Researcher: The target is interleukin-1 from a laurasiatherian mammal, and the site is mostly loops and strands, with a little helix. The binder is a nanobody, and both chains are numbered sequentially.

Target: SYLTVTVTIMPCKYPESLEKGKGVPIYLGIKQPEMCLYCEDIGGKPTLQLKNQKILDLYNHAEPVKPFLFYHETTGRTSTFESVAFPGWFIASSETNQPIFLTSELGNVYNTAFQLDFKV

Starting binder: EVQLLESGGGEVQPGGSLRLSCAASGFTSSLYYMSWYRQAPGKQREWVSIIFPYDFTDYAESVKGRFTISRDNAKNTLYLQMSSLRAEDTAVYYCARSNYGGGGGSEGYYDYWGQGTLVTVKP

The predicted pose of the binder on its target:
Amino acid sequence: SYLTVTVTIMPCKYPESLEKGKGVPIYLGIKQPEMCLYCEDIGGKPTLQLKNQKILDLYNHAEPVKPFLFYHETTGRTSTFESVAFPGWFIASSETNQPIFLTSELGNVYNTAFQLDFKV
Amino acid sequence: EVQLLESGGGEVQPGGSLRLSCAASGFTSSLYYMSWYRQAPGKQREWVSIIFPYDFTDYAESVKGRFTISRDNAKNTLYLQMSSLRAEDTAVYYCARSNYGGGGGSEGYYDYWGQGTLVTVKP
Repeated sequence: SYLTVTVTIMPCKYPESLEKGKGVPIYLGIKQPEMCLYCEDIGGKPTLQLKNQKILDLYNHAEPVKPFLFYHETTGRTSTFESVAFPGWFIASSETNQPIFLTSELGNVYNTAFQLDFKV
Repeated sequence: EVQLLESGGGEVQPGGSLRLSCAASGFTSSLYYMSWYRQAPGKQREWVSIIFPYDFTDYAESVKGRFTISRDNAKNTLYLQMSSLRAEDTAVYYCARSNYGGGGGSEGYYDYWGQGTLVTVKP
């Protein structure tokens, strides 16, 4: 089975305070409606959220906006997305029609490896 | 060994065009923030343009609409297409690499620099 998500991506242009060697720091959004993914501690647990936020405003911000940043790492044809604000927590999906979320459990239960197909 | 080698500089009339090349070796340029900077005689180096991973680009205001940065991943080569050149564009142009430096930003985040190529816009 396939899991396909269409997102917008913009790089962080001021990554000097970010961890080196963990992949490209990026912002992730959707266009309709215009929203961005971000990470927030809810009840003591890093949680993936959507916020009404223009991705271009994050890109133009004078400092990295860490709750909205993910390290994009590529291994072969697949990608992982680790939260900048919550090290060790990755964007994940389950096998069924459930929302994507954050997990620190790397294994066979949740999928943290995605195939990224770039569109024009 | 990481190396950056610029070429394509020369003399040009105002309103003319040139394409600069930066041949990269010792690393895969598509994984890095890559920038062009320039330095006019007696002035500080100034940022011109950046290409990020995924080929996003950005430009200094003074060159927007006139310069285009691009990259050929098969040749591991960065380009700067310059058009509508003006006397103020006369400078030595440098290409630079950083994992962690931003556009329009600090030179301290670029860890490798080329030797430069001279562009002269004649009156």

Modeller: Every structure and outcome here is a computed view of the interface, not a laboratory measurement.

Researcher: The first step is Y33M in CDR1. Binder Tyr33 hydrogen-bonds to the target's Cys12 backbone and rests against its Pro15. Is predicted affinity enhanced over our baseline, the starting design?

Modeller: No, diminished. The variant cannot be placed reliably on the target. Methionine lacks both ring and hydroxyl, so it probably cannot reproduce those contacts.

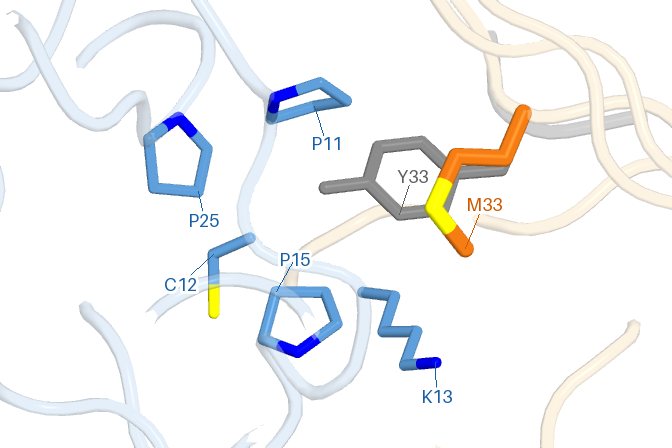
Y33M near target Cys12 and Pro15, with the old side chain gray, the new one orange and target residues blue. Throughout, dashed lines are the polar contacts of just the one model drawn; a bond that most other predictions lack is treated as absent in the text.

Researcher: Next, Y33L comes with D58E, G101Y and G102A. Binder Asp58 salt-bridges target Lys13 and hydrogen-bonds to target Tyr59, while both glycines graze Lys13. Is the set predicted to harm or help?

Modeller: To harm. No dependable binding arrangement emerges, and the four mutations cannot be judged separately.

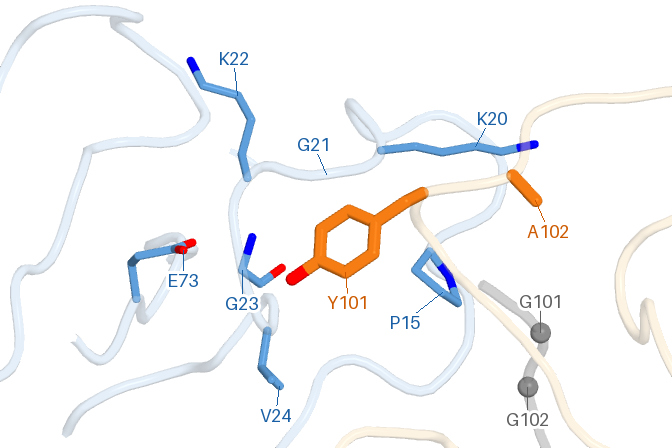
G101Y and G102A, overlaid on the earlier pose, near target Pro15 and Lys20.

Researcher: How does Y33F with D58R, at the same Cys12 and Lys13 contacts, stack up on predicted binding?

Modeller: Far behind the baseline, with its placement uncertain. Phenylalanine lacks the hydrogen-bonding hydroxyl, and arginine would put positive charge near target Lys13. Either could be responsible.

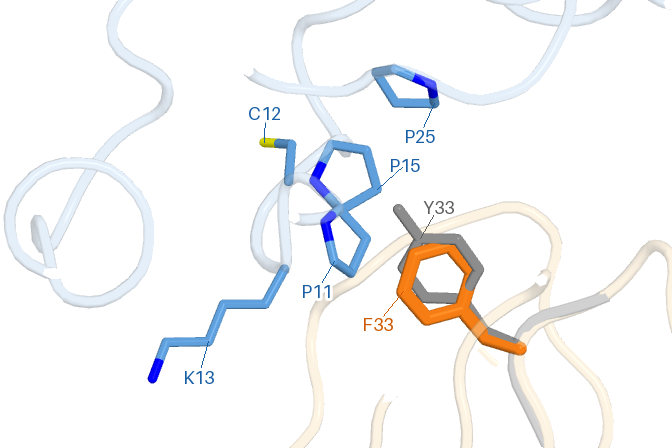
Y33F, overlaid on the earlier pose, near target Cys12 and Pro15.

Researcher: Say what Y33L alone, replacing that ring against target Pro15, does to the interaction.

Modeller: It greatly loosens the modelled interaction and leaves no clear pose. Every replacement has lost ground, which suggests this spot needs tyrosine's reach and hydroxyl.

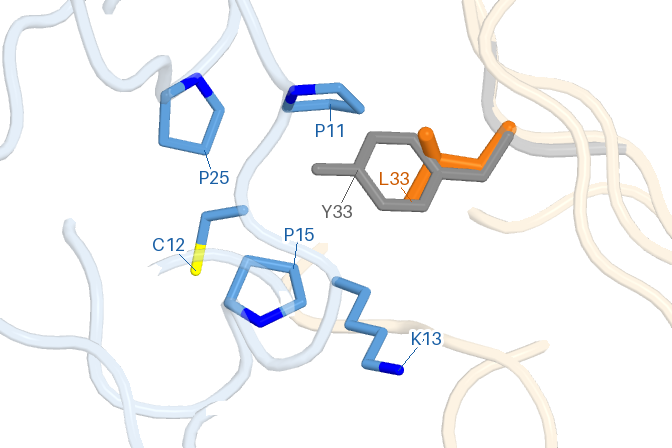
Y33L, overlaid on the earlier pose, near target Cys12 and Pro15.

Researcher: Now Y100D and G104V in CDR3. Binder Tyr100 touches the target's Pro15 and Lys20 and hydrogen-bonds to its Gly21 backbone. Binder Gly104 has no lasting contact. Is predicted affinity enhanced?

Modeller: Yes, and this becomes the baseline. Asp100 keeps the Gly21 bond and the contact with Lys20, whose charge may suit it. Val104 lies against target Lys13, and their backbones hydrogen-bond. Valine may also steady this glycine-rich loop, though neither mutation is isolated.

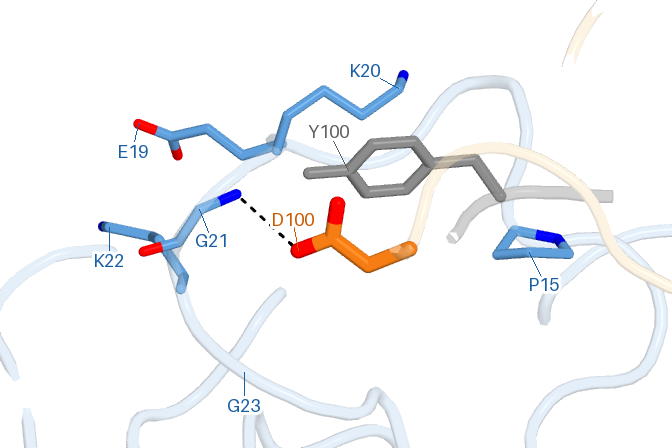
Y100D near target Pro15, Lys20 and Gly21.

Researcher: Take F52Q with D100E. Binder Phe52, in CDR2, meets target Pro11, Lys13 and Tyr59, and Asp100 sits as you describe. Harmful or helpful?

Modeller: Harmful, the prediction says. Gln52 keeps Pro11 and hydrogen-bonds to Tyr59, but loses Lys13, while binder Asp58 loses its own Tyr59 bond. Glu100 holds target Gly21 but leaves Lys20. Reduced packing is a plausible cause.

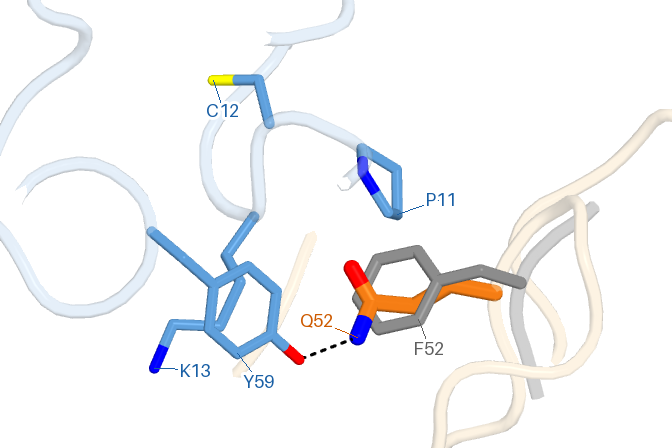
F52Q near target Pro11, Lys13 and Tyr59.

Researcher: V104E and Y109R replace the binder's valine on target Lys13 and its tyrosine against target Glu16. How does that compare with the baseline?

Modeller: Behind it on predicted binding. Arg109 gains a salt bridge to Glu16, but Glu104 disengages. Binder Asp58 also loses its Lys13 bridge, and binder Asp100 its bond to target Gly21. One new charge pair apparently cannot repay those losses.

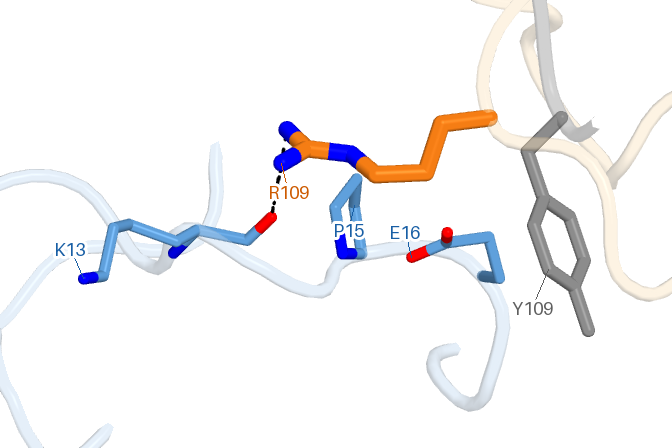
Y109R near target Glu16, with the old binder overlaid on the new pose.

Researcher: Consider Y54F, D100Y, V104R and Y109G. Binder Tyr54 nestles among target Ile9, Ile26, His72 and Phe118, hydrogen-bonding to His72. The other three touch target Lys20, Lys13 and Glu16, respectively. What happens to the interaction?

Modeller: It is predicted to loosen. Phe54 loses the His72 bond and Ile26 contact, Tyr100 shifts to target Gly23 and Val24, and Gly109 makes no regular contact. Arg104 loses the backbone bond and brings like charge beside Lys13. Lost hydrogen bonds and repulsion may both contribute.

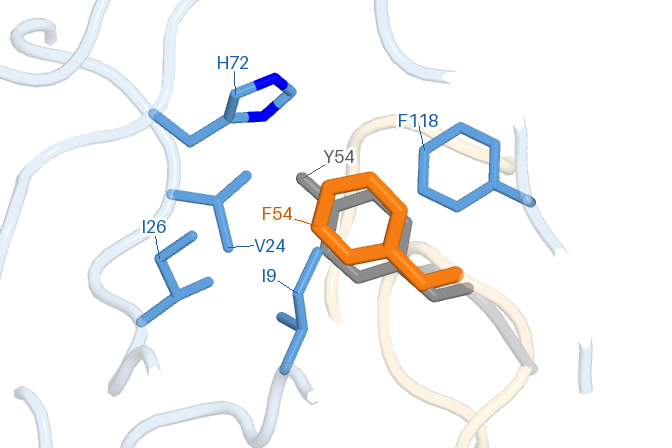
Y54F among target Ile9, Ile26, His72 and Phe118.

Researcher: Does Y109G alone, removing the ring against target Glu16, enhance predicted affinity?

Modeller: Yes, and it joins the baseline. The contacts don't explain why: Gly109 holds nothing steadily, and binder Asp58 loses its salt bridge to target Lys13. A favorable mutation can evidently hide within an unfavorable group.

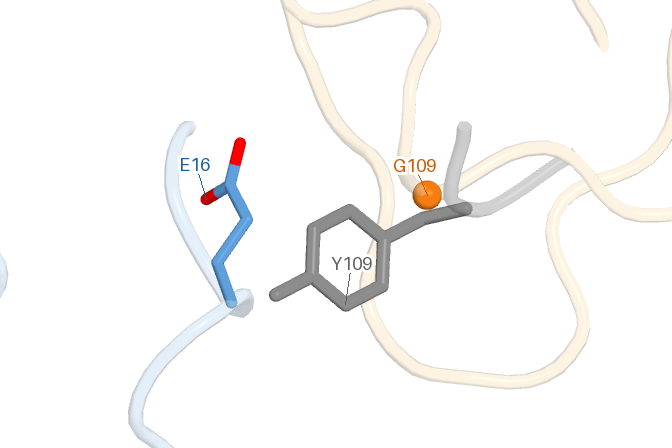
Y109G near target Glu16.

Researcher: Next are P53V, Y54A, G101I and G103M. Binder Pro53 touches target Val24, Tyr54 fills the patch around target His72, and both glycines skim target Pro15 and Glu16. Do they harm or help the complex?

Modeller: They harm it severely in the prediction, and no trustworthy pose remains. Stripping the ring from a largely hydrophobic patch is a likely cause, but the other mutations could matter too.

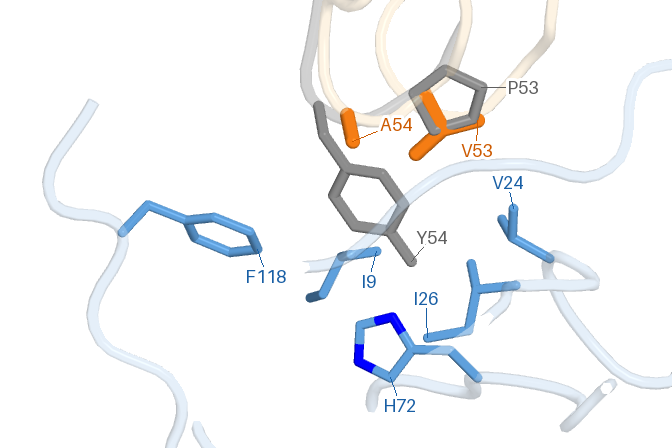
Y54A and P53V, overlaid on the earlier pose, near target Val24, His72 and Phe118.

Researcher: Where does N99S with V104Y stand? Binder Asn99 only brushes target Lys20, while Val104 has its backbone bond to target Lys13.

Modeller: Far behind the baseline on computed binding, without a settled placement. Tyrosine may be too bulky there. Glutamate and arginine, also larger than valine, appeared in losing variants too, though always with other mutations.

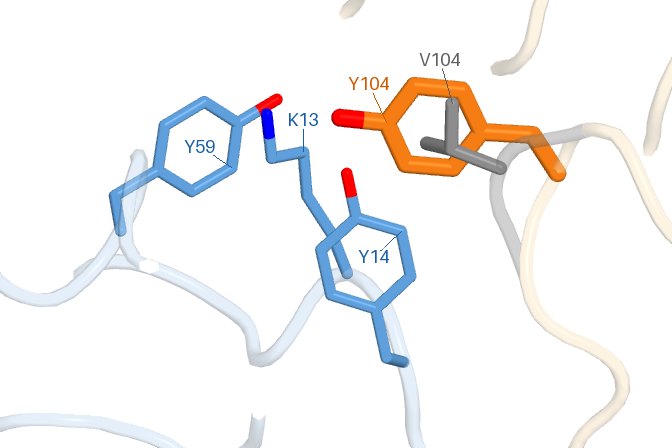
V104Y, overlaid on the earlier pose, near target Lys13 and Tyr14.

Researcher: Say what Y54M with G101Y does. These replace the binder's ring beside target His72 and its glycine skirting target Pro15 and Glu16.

Modeller: The predicted interaction loosens sharply, and the pose is unresolved. Hydrophobicity alone may be insufficient at binder position 54, although the added tyrosine could also interfere.

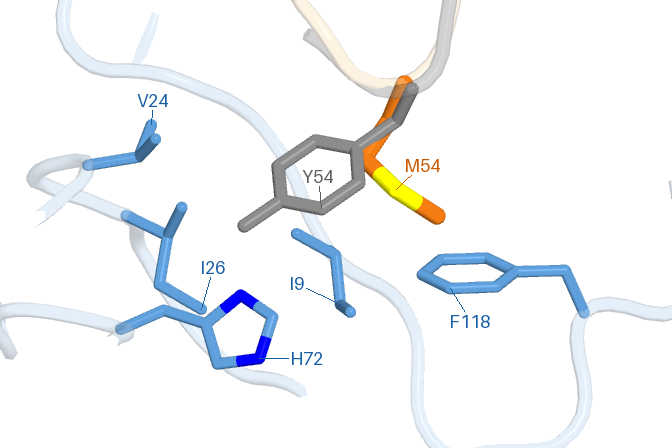
Y54M, overlaid on the earlier pose, near target Ile9, Ile26 and His72.

Researcher: Now Y32S, F52L, D58E and S106N. Binder Tyr32 has no stable contact, Phe52 meets target Pro11, Lys13 and Tyr59, and binder Asp58 bonds to that Tyr59. Binder Ser106 touches and hydrogen-bonds to target Glu16. Is predicted affinity enhanced?

Modeller: Yes, and all four enter the baseline. Glu58 lies along Lys13 and restores the salt bridge while keeping the Tyr59 bond. Leu52 retains Pro11 and Lys13, Asn106 touches Glu16 without the hydrogen bond, and Ser32 stays uninvolved. Binder Pro53 gains target Pro11, while binder Tyr54 loses target Val24. Glutamate's longer reach beside a smaller leucine may help, but this step cannot apportion credit.

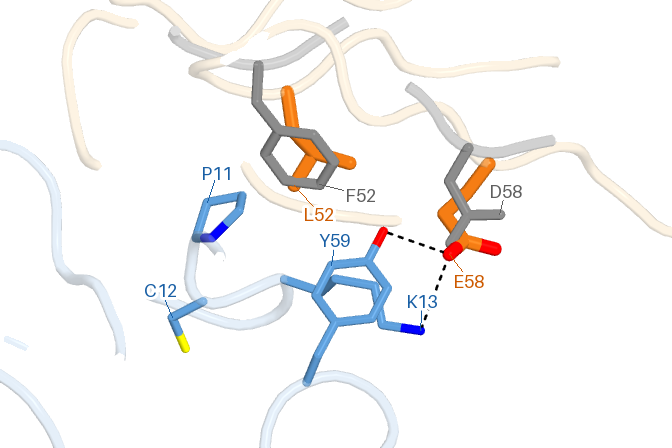
F52L and D58E near target Pro11, Lys13 and Tyr59.

Researcher: Is G101K harmful or helpful? That binder glycine lightly touches target Pro15, Glu16 and Lys20.

Modeller: Neither. It is predicted to be roughly neutral, so the baseline keeps glycine. Lys101 hydrogen-bonds to the backbones of target Glu16 and Leu18 and leans on Glu16 and Lys20. The cost of ordering and desolvating a lysine may cancel those gains.

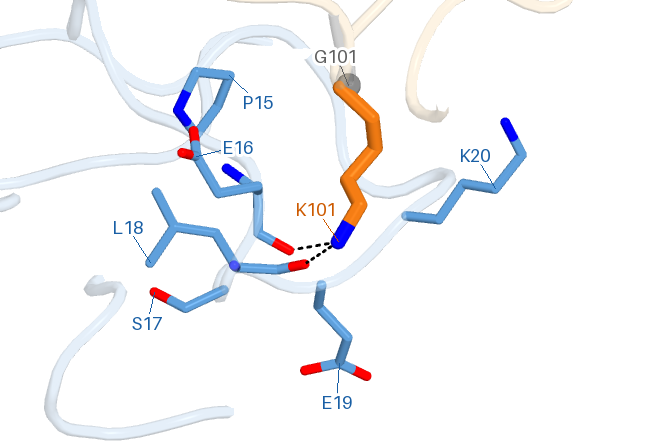
G101K near target Glu16, Leu18 and Lys20.

Researcher: L52F and N106S restore earlier binder residues, where Leu52 touches target Pro11 and Lys13, and Asn106 target Glu16. How does that stack up?

Modeller: Behind the baseline on predicted binding. Phe52 keeps both partners, but Ser106 scarcely reaches Glu16. Binder Pro53 and Phe56 lose target Pro11 and Tyr59, respectively. This suggests that Leu52, Asn106 or both support the surrounding fit.

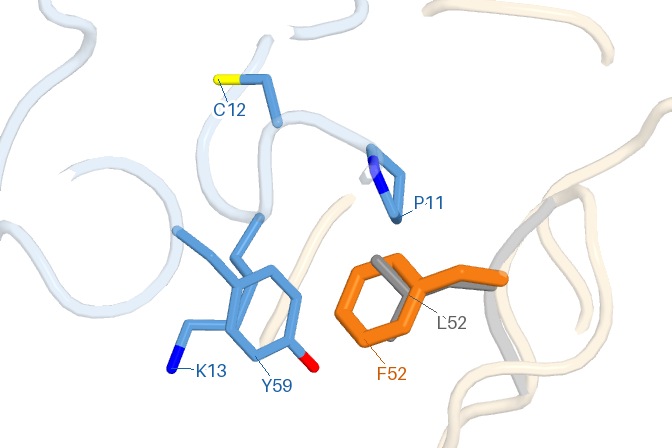
L52F near target Pro11, Lys13 and Tyr59.

Researcher: Which design comes out best?

Modeller: The one carrying Y32S, F52L, D58E, Y100D, G104V, S106N and Y109G. It is predicted to bind far better than the start, with a confidently modelled interface.

Its sequence: EVQLLESGGGEVQPGGSLRLSCAASGFTSSLSYMSWYRQAPGKQREWVSIILPYDFTEYAESVKGRFTISRDNAKNTLYLQMSSLRAEDTAVYYCARSNDGGGVGNEGGYDYWGQGTLVTVKP

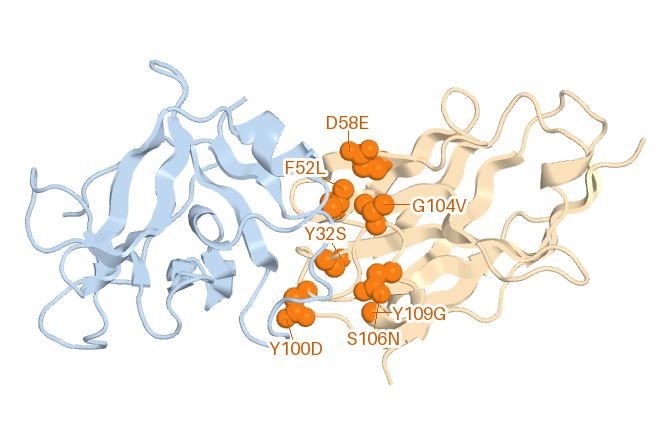
The final complex, with the target pale blue, the binder pale orange and side chains that differ from the start as orange spheres.

Researcher: What does this target want from a binder?

Modeller: The predictions favor tyrosines that both pack and hydrogen-bond: binder Tyr33 at target Cys12 and Pro15, and binder Tyr54 in the hydrophobic patch around target His72. Nonpolar binder residues Leu52, Pro53 and Phe56 cover target Pro11.

They also favor acidic side chains facing the target's lysines, with binder Glu58 bridging Lys13, Asp100 touching Lys20, and the unchanged Asp111 bridging Lys20. In CDR3, they prefer a compact Val104, bonded to the Lys13 backbone, and glycine over tyrosine at 109.

They argue against replacing Tyr33 and, less certainly because the mutations came in groups, against replacing Tyr54, putting positive charge near target Lys13, or enlarging binder residue 104. Extra contacts alone do not guarantee better predicted binding.